The binder covered a patch of beta strands and neighbouring loops on UPF0311 protein CL433_02755, from Actinomycetota. The strands offered methionine, leucine and isoleucine side chains along with exposed backbone, while the loops added prolines, a tryptophan and a few charges.

Target sequence: MELIPLCTLDATIGGMHLIGAGPAGARTIAEVSGGSVTGERLNGTVKGNAAADWMRTSKDGIASLDVRVVVETDDGALIYITYEGRADWSEGPGTKPIYMAPKFETSDERYTWLNAVQAVGKGQLGAGAVSYEIAEVR

Starting minibinder, 67 residues: GAQDVIDQLRVLVARVKLPDYMKASIHQIDFPFFVAFGPDTDEGTPEERAQKRAFRELRAELLRRLQ

This is the structural model for those sequences.
Amino acid sequence: MELIPLCTLDATIGGMHLIGAGPAGARTIAEVSGGSVTGERLNGTVKGNAAADWMRTSKDGIASLDVRVVVETDDGALIYITYEGRADWSEGPGTKPIYMAPKFETSDERYTWLNAVQAVGKGQLGAGAVSYEIAEVR
Amino acid sequence: GAQDVIDQLRVLVARVKLPDYMKASIHQIDFPFFVAFGPDTDEGTPEERAQKRAFRELRAELLRRLQ
Repeated sequence: MELIPLCTLDATIGGMHLIGAGPAGARTIAEVSGGSVTGERLNGTVKGNAAADWMRTSKDGIASLDVRVVVETDDGALIYITYEGRADWSEGPGTKPIYMAPKFETSDERYTWLNAVQAVGKGQLGAGAVSYEIAEVR
Repeated sequence: GAQDVIDQLRVLVARVKLPDYMKASIHQIDFPFFVAFGPDTDEGTPEERAQKRAFRELRAELLRRLQ
């Protein structure tokens, strides 16, 4: 198994909706206010206002991410990106990395190679932002 | 903005009388605080420091209720 560098995803976090404790743990919806994808084969920006993380956190401090975002490439393609992820934040938010597994959907012929890609990534939460290094599994 | 996060946290802390499987945990308030304010330090504008103090009071109240 090989991990081939794919891109960096940088996202800014906007409004948050604190649902709180429920049957699936503590629910927080964190809106994505912007961001960019940078890579040798993939470059673009977050498009539109639909992106968010429907995150939940267990009592033990394990965060489970559930993200959907649209990226517009610099050359005008639309790519739908979705990922689930995990972070051990038992010692506090951002104290350990986020691990995530992105998938891609597009009909633009320049990027349809993404439709068969399974990716993995490692990210870091900061104040108001998150950054991931993403690689495709081969 | 930042005050909206504090207002939402106040509501969450007030709800800590739920059944055991729905009881709040400290992690539900630490994440949104970190996103809004970064690390809990004494740095920042007077307004930011006041908001951090309000957060510390809410956090202490939540911890008392979780016992």

The binder's first helix lay against target M16, L18 and G20, and its second reached across to target M55, W89, P93 and L125. All structures and binding effects were computed, not measured. Each round made a mutation in the template, meaning the best design so far.

In round 1, E48Q made predicted binding no different. The position lay in the third helix, where neither the acid nor the amide kept steady contact with the target, so the charge probably mattered little.

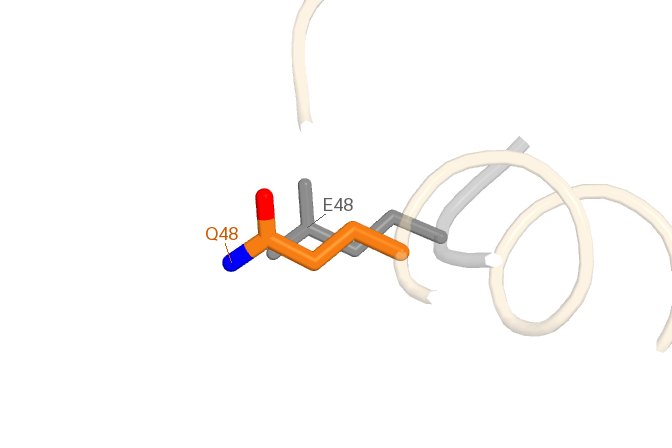
E48Q, with the old side chain gray and the new one orange; target residues, blue elsewhere, are too distant to appear. Throughout, dashed lines are the polar contacts of just the one model drawn; the text counts only contacts that most of the models share.

Round 2 brought F34I: modelled binding deteriorated sharply. In the second helix, the binder's F34 had rested against target P93, L125 and G126. With the shorter, beta-branched isoleucine, the binder could not be placed reliably, suggesting that the ring helped seat it.

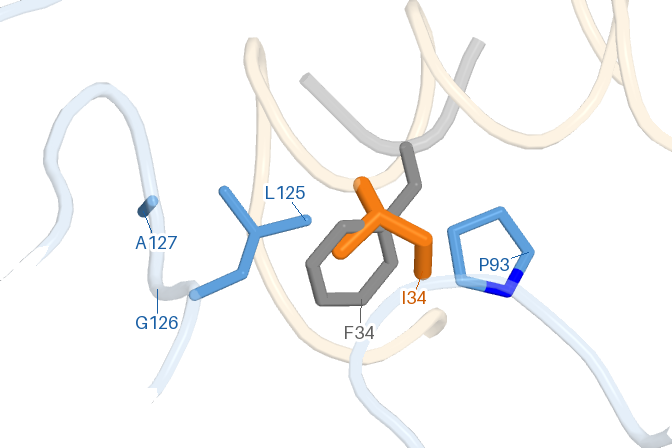
F34I beside target P93, L125, G126 and A127.

The binder with D30V, in round 3, was predicted to underperform the template. Its aspartate had touched target P93, and the mutant's placement was uncertain. Valine might seem a natural partner for proline, but it favors helices poorly and may have disturbed the second helix.

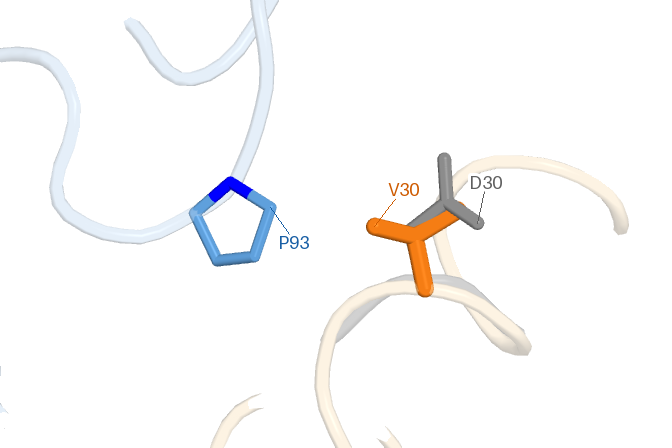
D30V beside target P93.

In round 4, the model estimated that F34G diminished binding. Glycine removed the ring that had met target P93, L125 and G126, and no dependable binding arrangement emerged. Why this cost less than isoleucine was unclear.

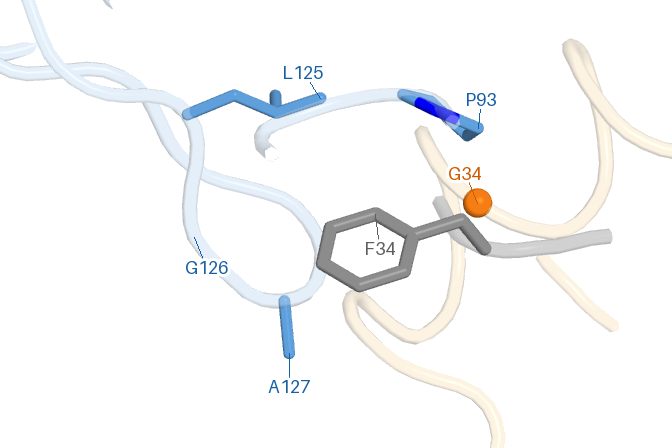
F34G beside target P93, L125, G126 and A127.

Q28M, in round 5, made predicted binding much stronger. From the second helix, glutamine had touched target A26, whereas methionine reached target G20 as well. Such small residues leave a shallow surface that a flexible, nonpolar chain can plausibly cover without the cost of burying an amide. Binder L12, Y21 and K23 also gained contacts with target I19, G22 and K59, respectively. This design became the template.

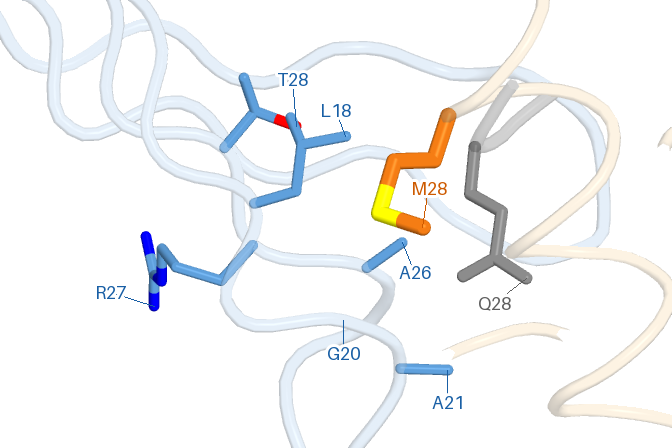
Q28M among target L18, G20, A21, A26, R27 and T28.

Round 6 tested F31R: computed binding fell far below the template's. The binder's F31 had projected from the second helix into a hydrophobic pocket formed by target M16, M55, W89, P93 and L125. Arginine left the binder's position unresolved, probably because burying a charge there was costly.

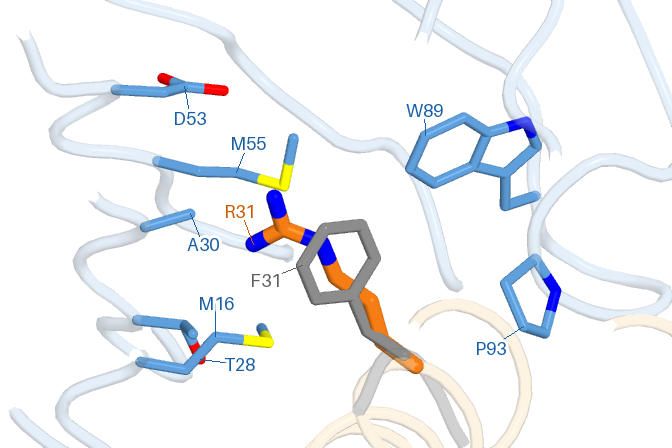
F31R near target M16, D53, M55, W89 and P93.

In round 7, the binder with F34M was expected to underperform the template by a wide margin. Methionine still met target P93 and L125 but lost G126. Taken with the isoleucine and glycine results, this suggested that the site rewarded a broad, flat ring rather than hydrophobicity alone.

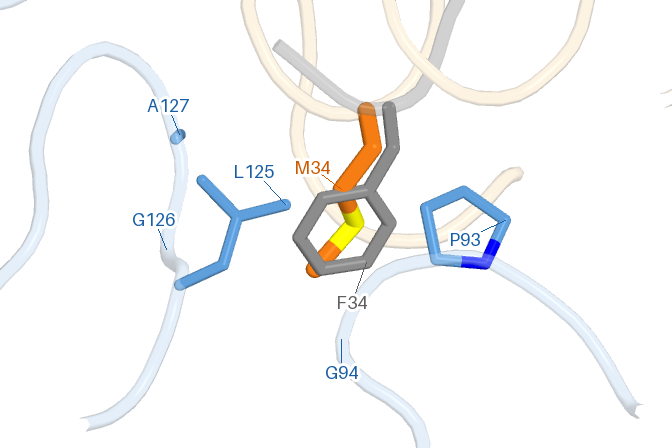
F34M near target P93, L125 and G126.

The model estimated that F31L, in round 8, greatly diminished binding. Leucine stayed against target M16, M55 and P93 but no longer reached W89 or L125. It had suitable nonpolar chemistry, yet apparently left the pocket underfilled.

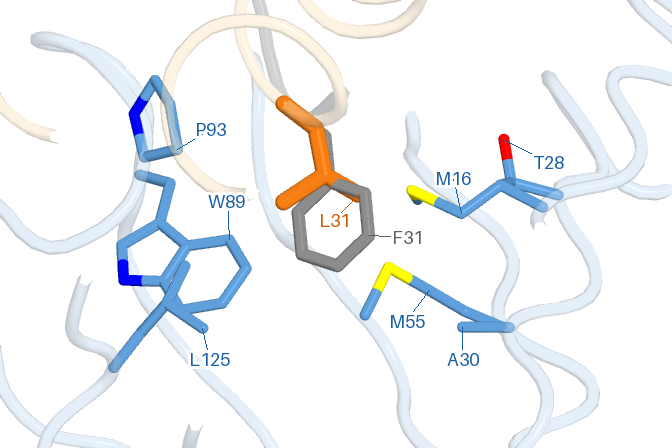
F31L among target M16, M55, W89, P93 and L125.

In round 9, F31Y made predicted binding much weaker. Tyrosine added only a hydroxyl to the ring in the same pocket, but the complex could no longer be modelled with confidence. A buried hydroxyl needs both room and a hydrogen-bond partner, and it may have lacked either.

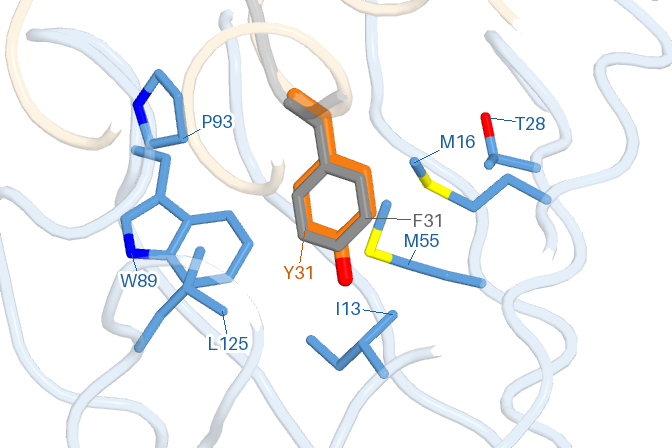
F31Y among target I13, M16, M55, W89 and L125.

Round 10 introduced Y21S: modelled binding deteriorated. The tyrosine, early in the binder's second helix, had leaned on target A21 and G22. Serine made no lasting contact, presumably being too short to span the gap, and binder H27 lost its hydrogen bond to the backbone of target K59.

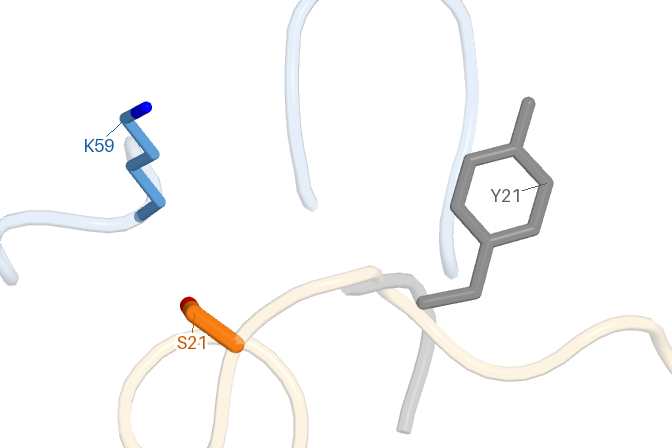
Y21S near target K59, with the old binder superimposed on the new pose.

The binder with L12N, in round 11, fell far short of the template in predicted binding. The first-helix leucine had lain along target L18, I19 and G20. Asparagine exchanged that packing for a hydrogen bond to the backbone of target L18, apparently a poor trade in this template.

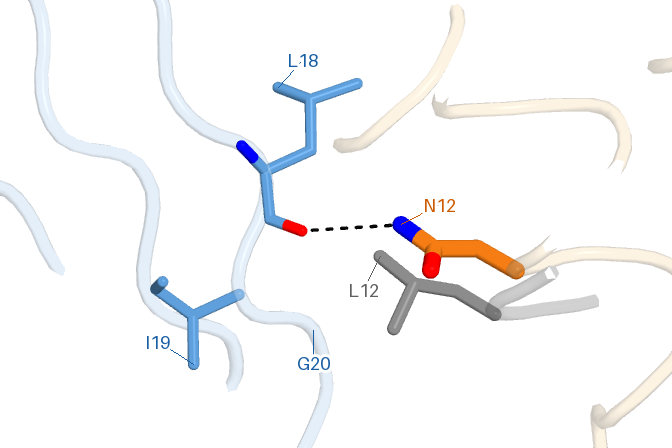
L12N beside target L18, I19 and G20.

In round 12, the model estimated that P32T boosted binding. Proline had touched target M16, and threonine kept that contact while adding target L18. Replacing proline also restored a backbone NH, which may have eased strain in the second helix. Elsewhere, binder V5 gained contact with target M16, and binder Y21 with target P23. The template now carried Q28M+P32T.

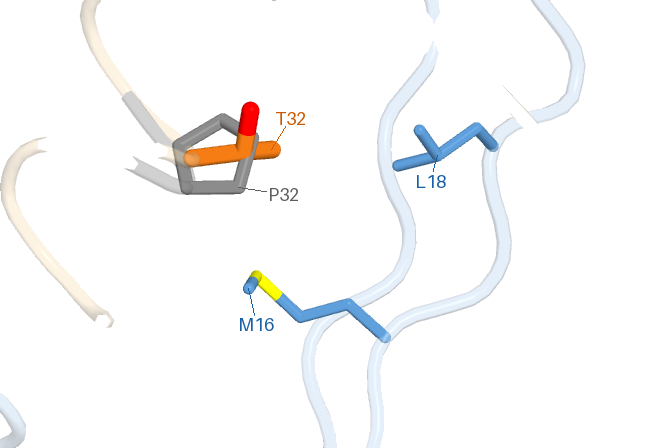
P32T beside target M16 and L18.

L12N, repeated on the new template in round 13, made predicted binding about the same. Asparagine again replaced leucine's packing with a hydrogen bond to the backbone of target L18. This time binder A24 gained contact with target A26, and binder M28 with target L18, perhaps compensating. The cost of a mutation thus depended on the surrounding design.

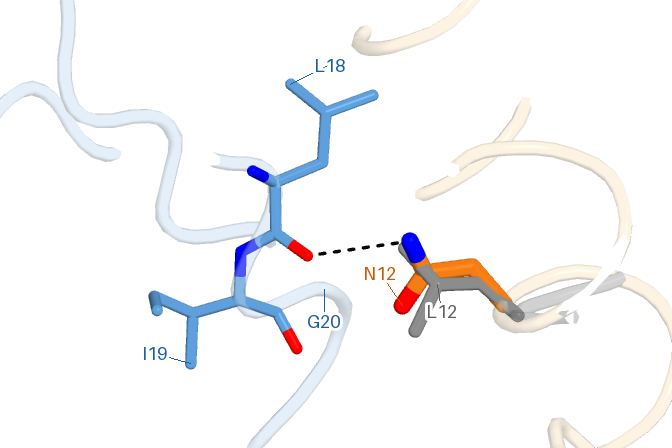
L12N in the Q28M+P32T template, beside target L18, I19 and G20.

Round 14 brought H27Y: computed binding held steady. The second-helix histidine had sat against target T57, K59, D60 and G61, hydrogen bonding to the backbone of K59 and G61. Tyrosine lost those bonds but kept the packing and extended it to target S90, so the changes may have cancelled.

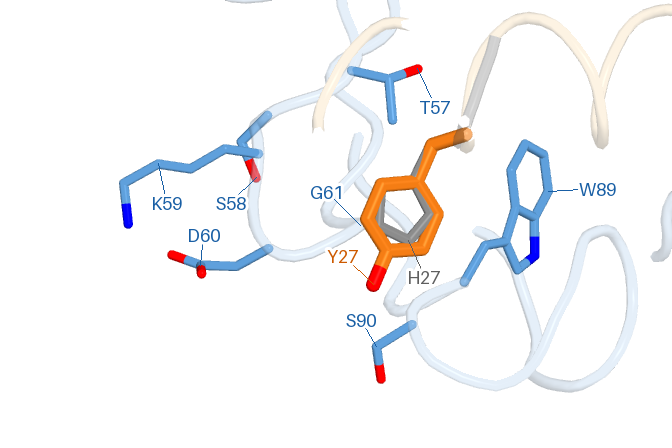
H27Y near target T57, K59, D60, G61 and S90.

In round 15, the binder with Y21I was predicted to underperform the template. Tyrosine had by now spread across target A21, G22 and P23, while isoleucine touched only A21. The lost loop contacts were a possible cause, though not an established one.

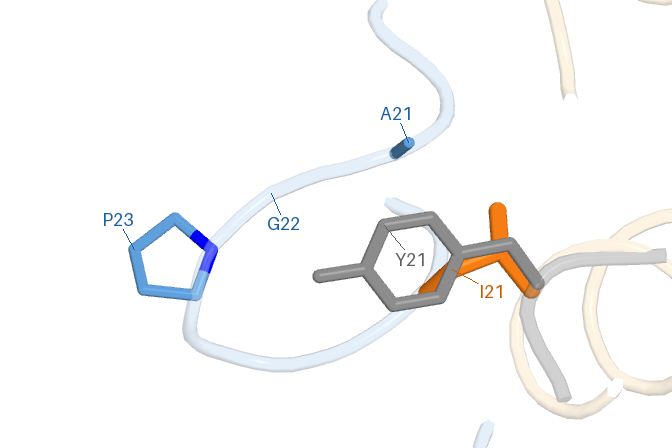
Y21I beside target A21, G22 and P23.

The model estimated that T32I, in round 16, diminished binding. Isoleucine met target M16 and L18 just as threonine had, but binder V5 lost target M16, and binder F31 shifted from target T28 toward M16. The extra bulk may have unsettled the neighbouring side chains.

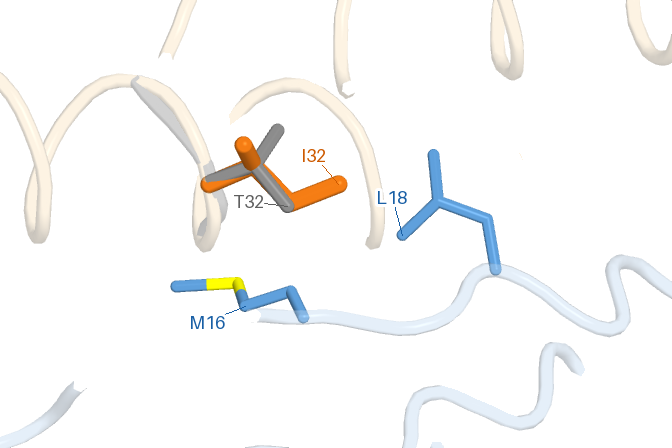
T32I beside target M16 and L18.

In round 17, Y21D left predicted binding essentially unchanged. Like isoleucine, aspartate kept target A21 and gave up G22 and P23, so contacts alone could not explain the results at this position. Its negative charge might have suited the start of the helix or the nearby target K59, an advantage that serine and isoleucine lacked.

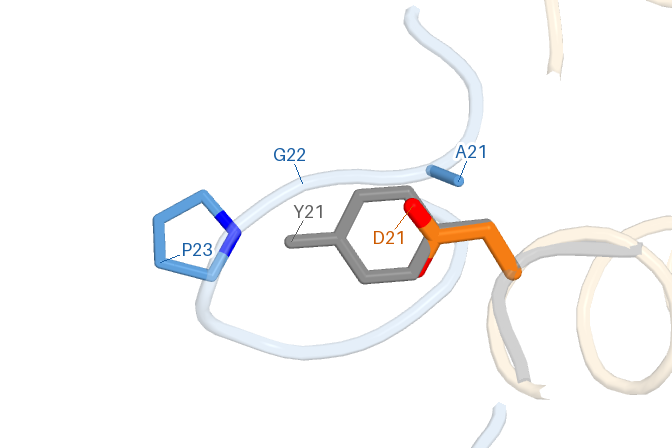
Y21D beside target A21, G22 and P23.

Round 18 tested L9F: modelled binding deteriorated steeply. Both side chains reached target L18 from the first helix, but with phenylalanine, binder L12, Y21 and F31 lost target I19, P23 and T28, respectively. The larger ring may have wedged the binder out of its close fit.

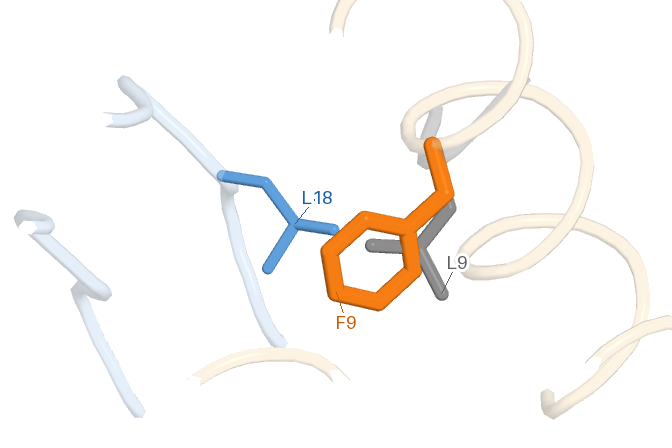
L9F beside target L18.

The binder with L12F, in round 19, trailed the template in predicted binding. Phenylalanine retained target L18 and G20 but lost I19, and binder V5 and Y21 slipped away from target M16 and P23. Since this template had accepted asparagine, which is close to leucine in size, bulk was the likelier problem.

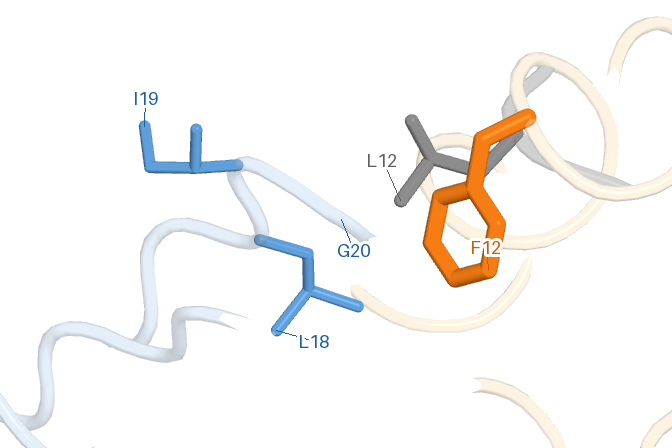
L12F beside target L18, I19 and G20.

The best design overall was Q28M+P32T. It was predicted to bind far better than the starting minibinder, and its interface was modelled with confidence.

Final sequence: GAQDVIDQLRVLVARVKLPDYMKASIHMIDFTFFVAFGPDTDEGTPEERAQKRAFRELRAELLRRLQ

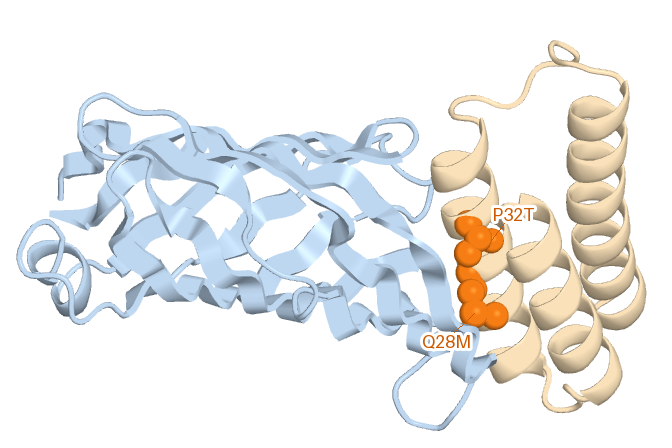
The final complex, with the target pale blue, the binder pale orange and the Q28M+P32T side chains as orange spheres.

For this target, the predictions favored a largely nonpolar interface built on the binder's second helix. They preferred phenylalanine at binder position 31, in the pocket lined by target M55, W89 and L125, and again at position 34, against target P93, L125 and G126. Every replacement tried at either site lowered predicted binding. They also favored a flexible, nonpolar methionine at binder position 28, over target G20 and A26, a compact threonine at 32, beside target M16 and L18, and aspartate over valine at 30.

On the binder's first helix, the predictions favored leucine-sized side chains at positions 9 and 12 along target L18, with asparagine tolerated at 12 only once binder T32 was present. The rim allowed more choice: histidine or tyrosine at binder position 27, and tyrosine or aspartate, though not serine or isoleucine, at 21. The changes to avoid, by these predictions, were charge or a hydroxyl at binder position 31, loss of the ring at 31 or 34, and added bulk at 9, 12 or 32.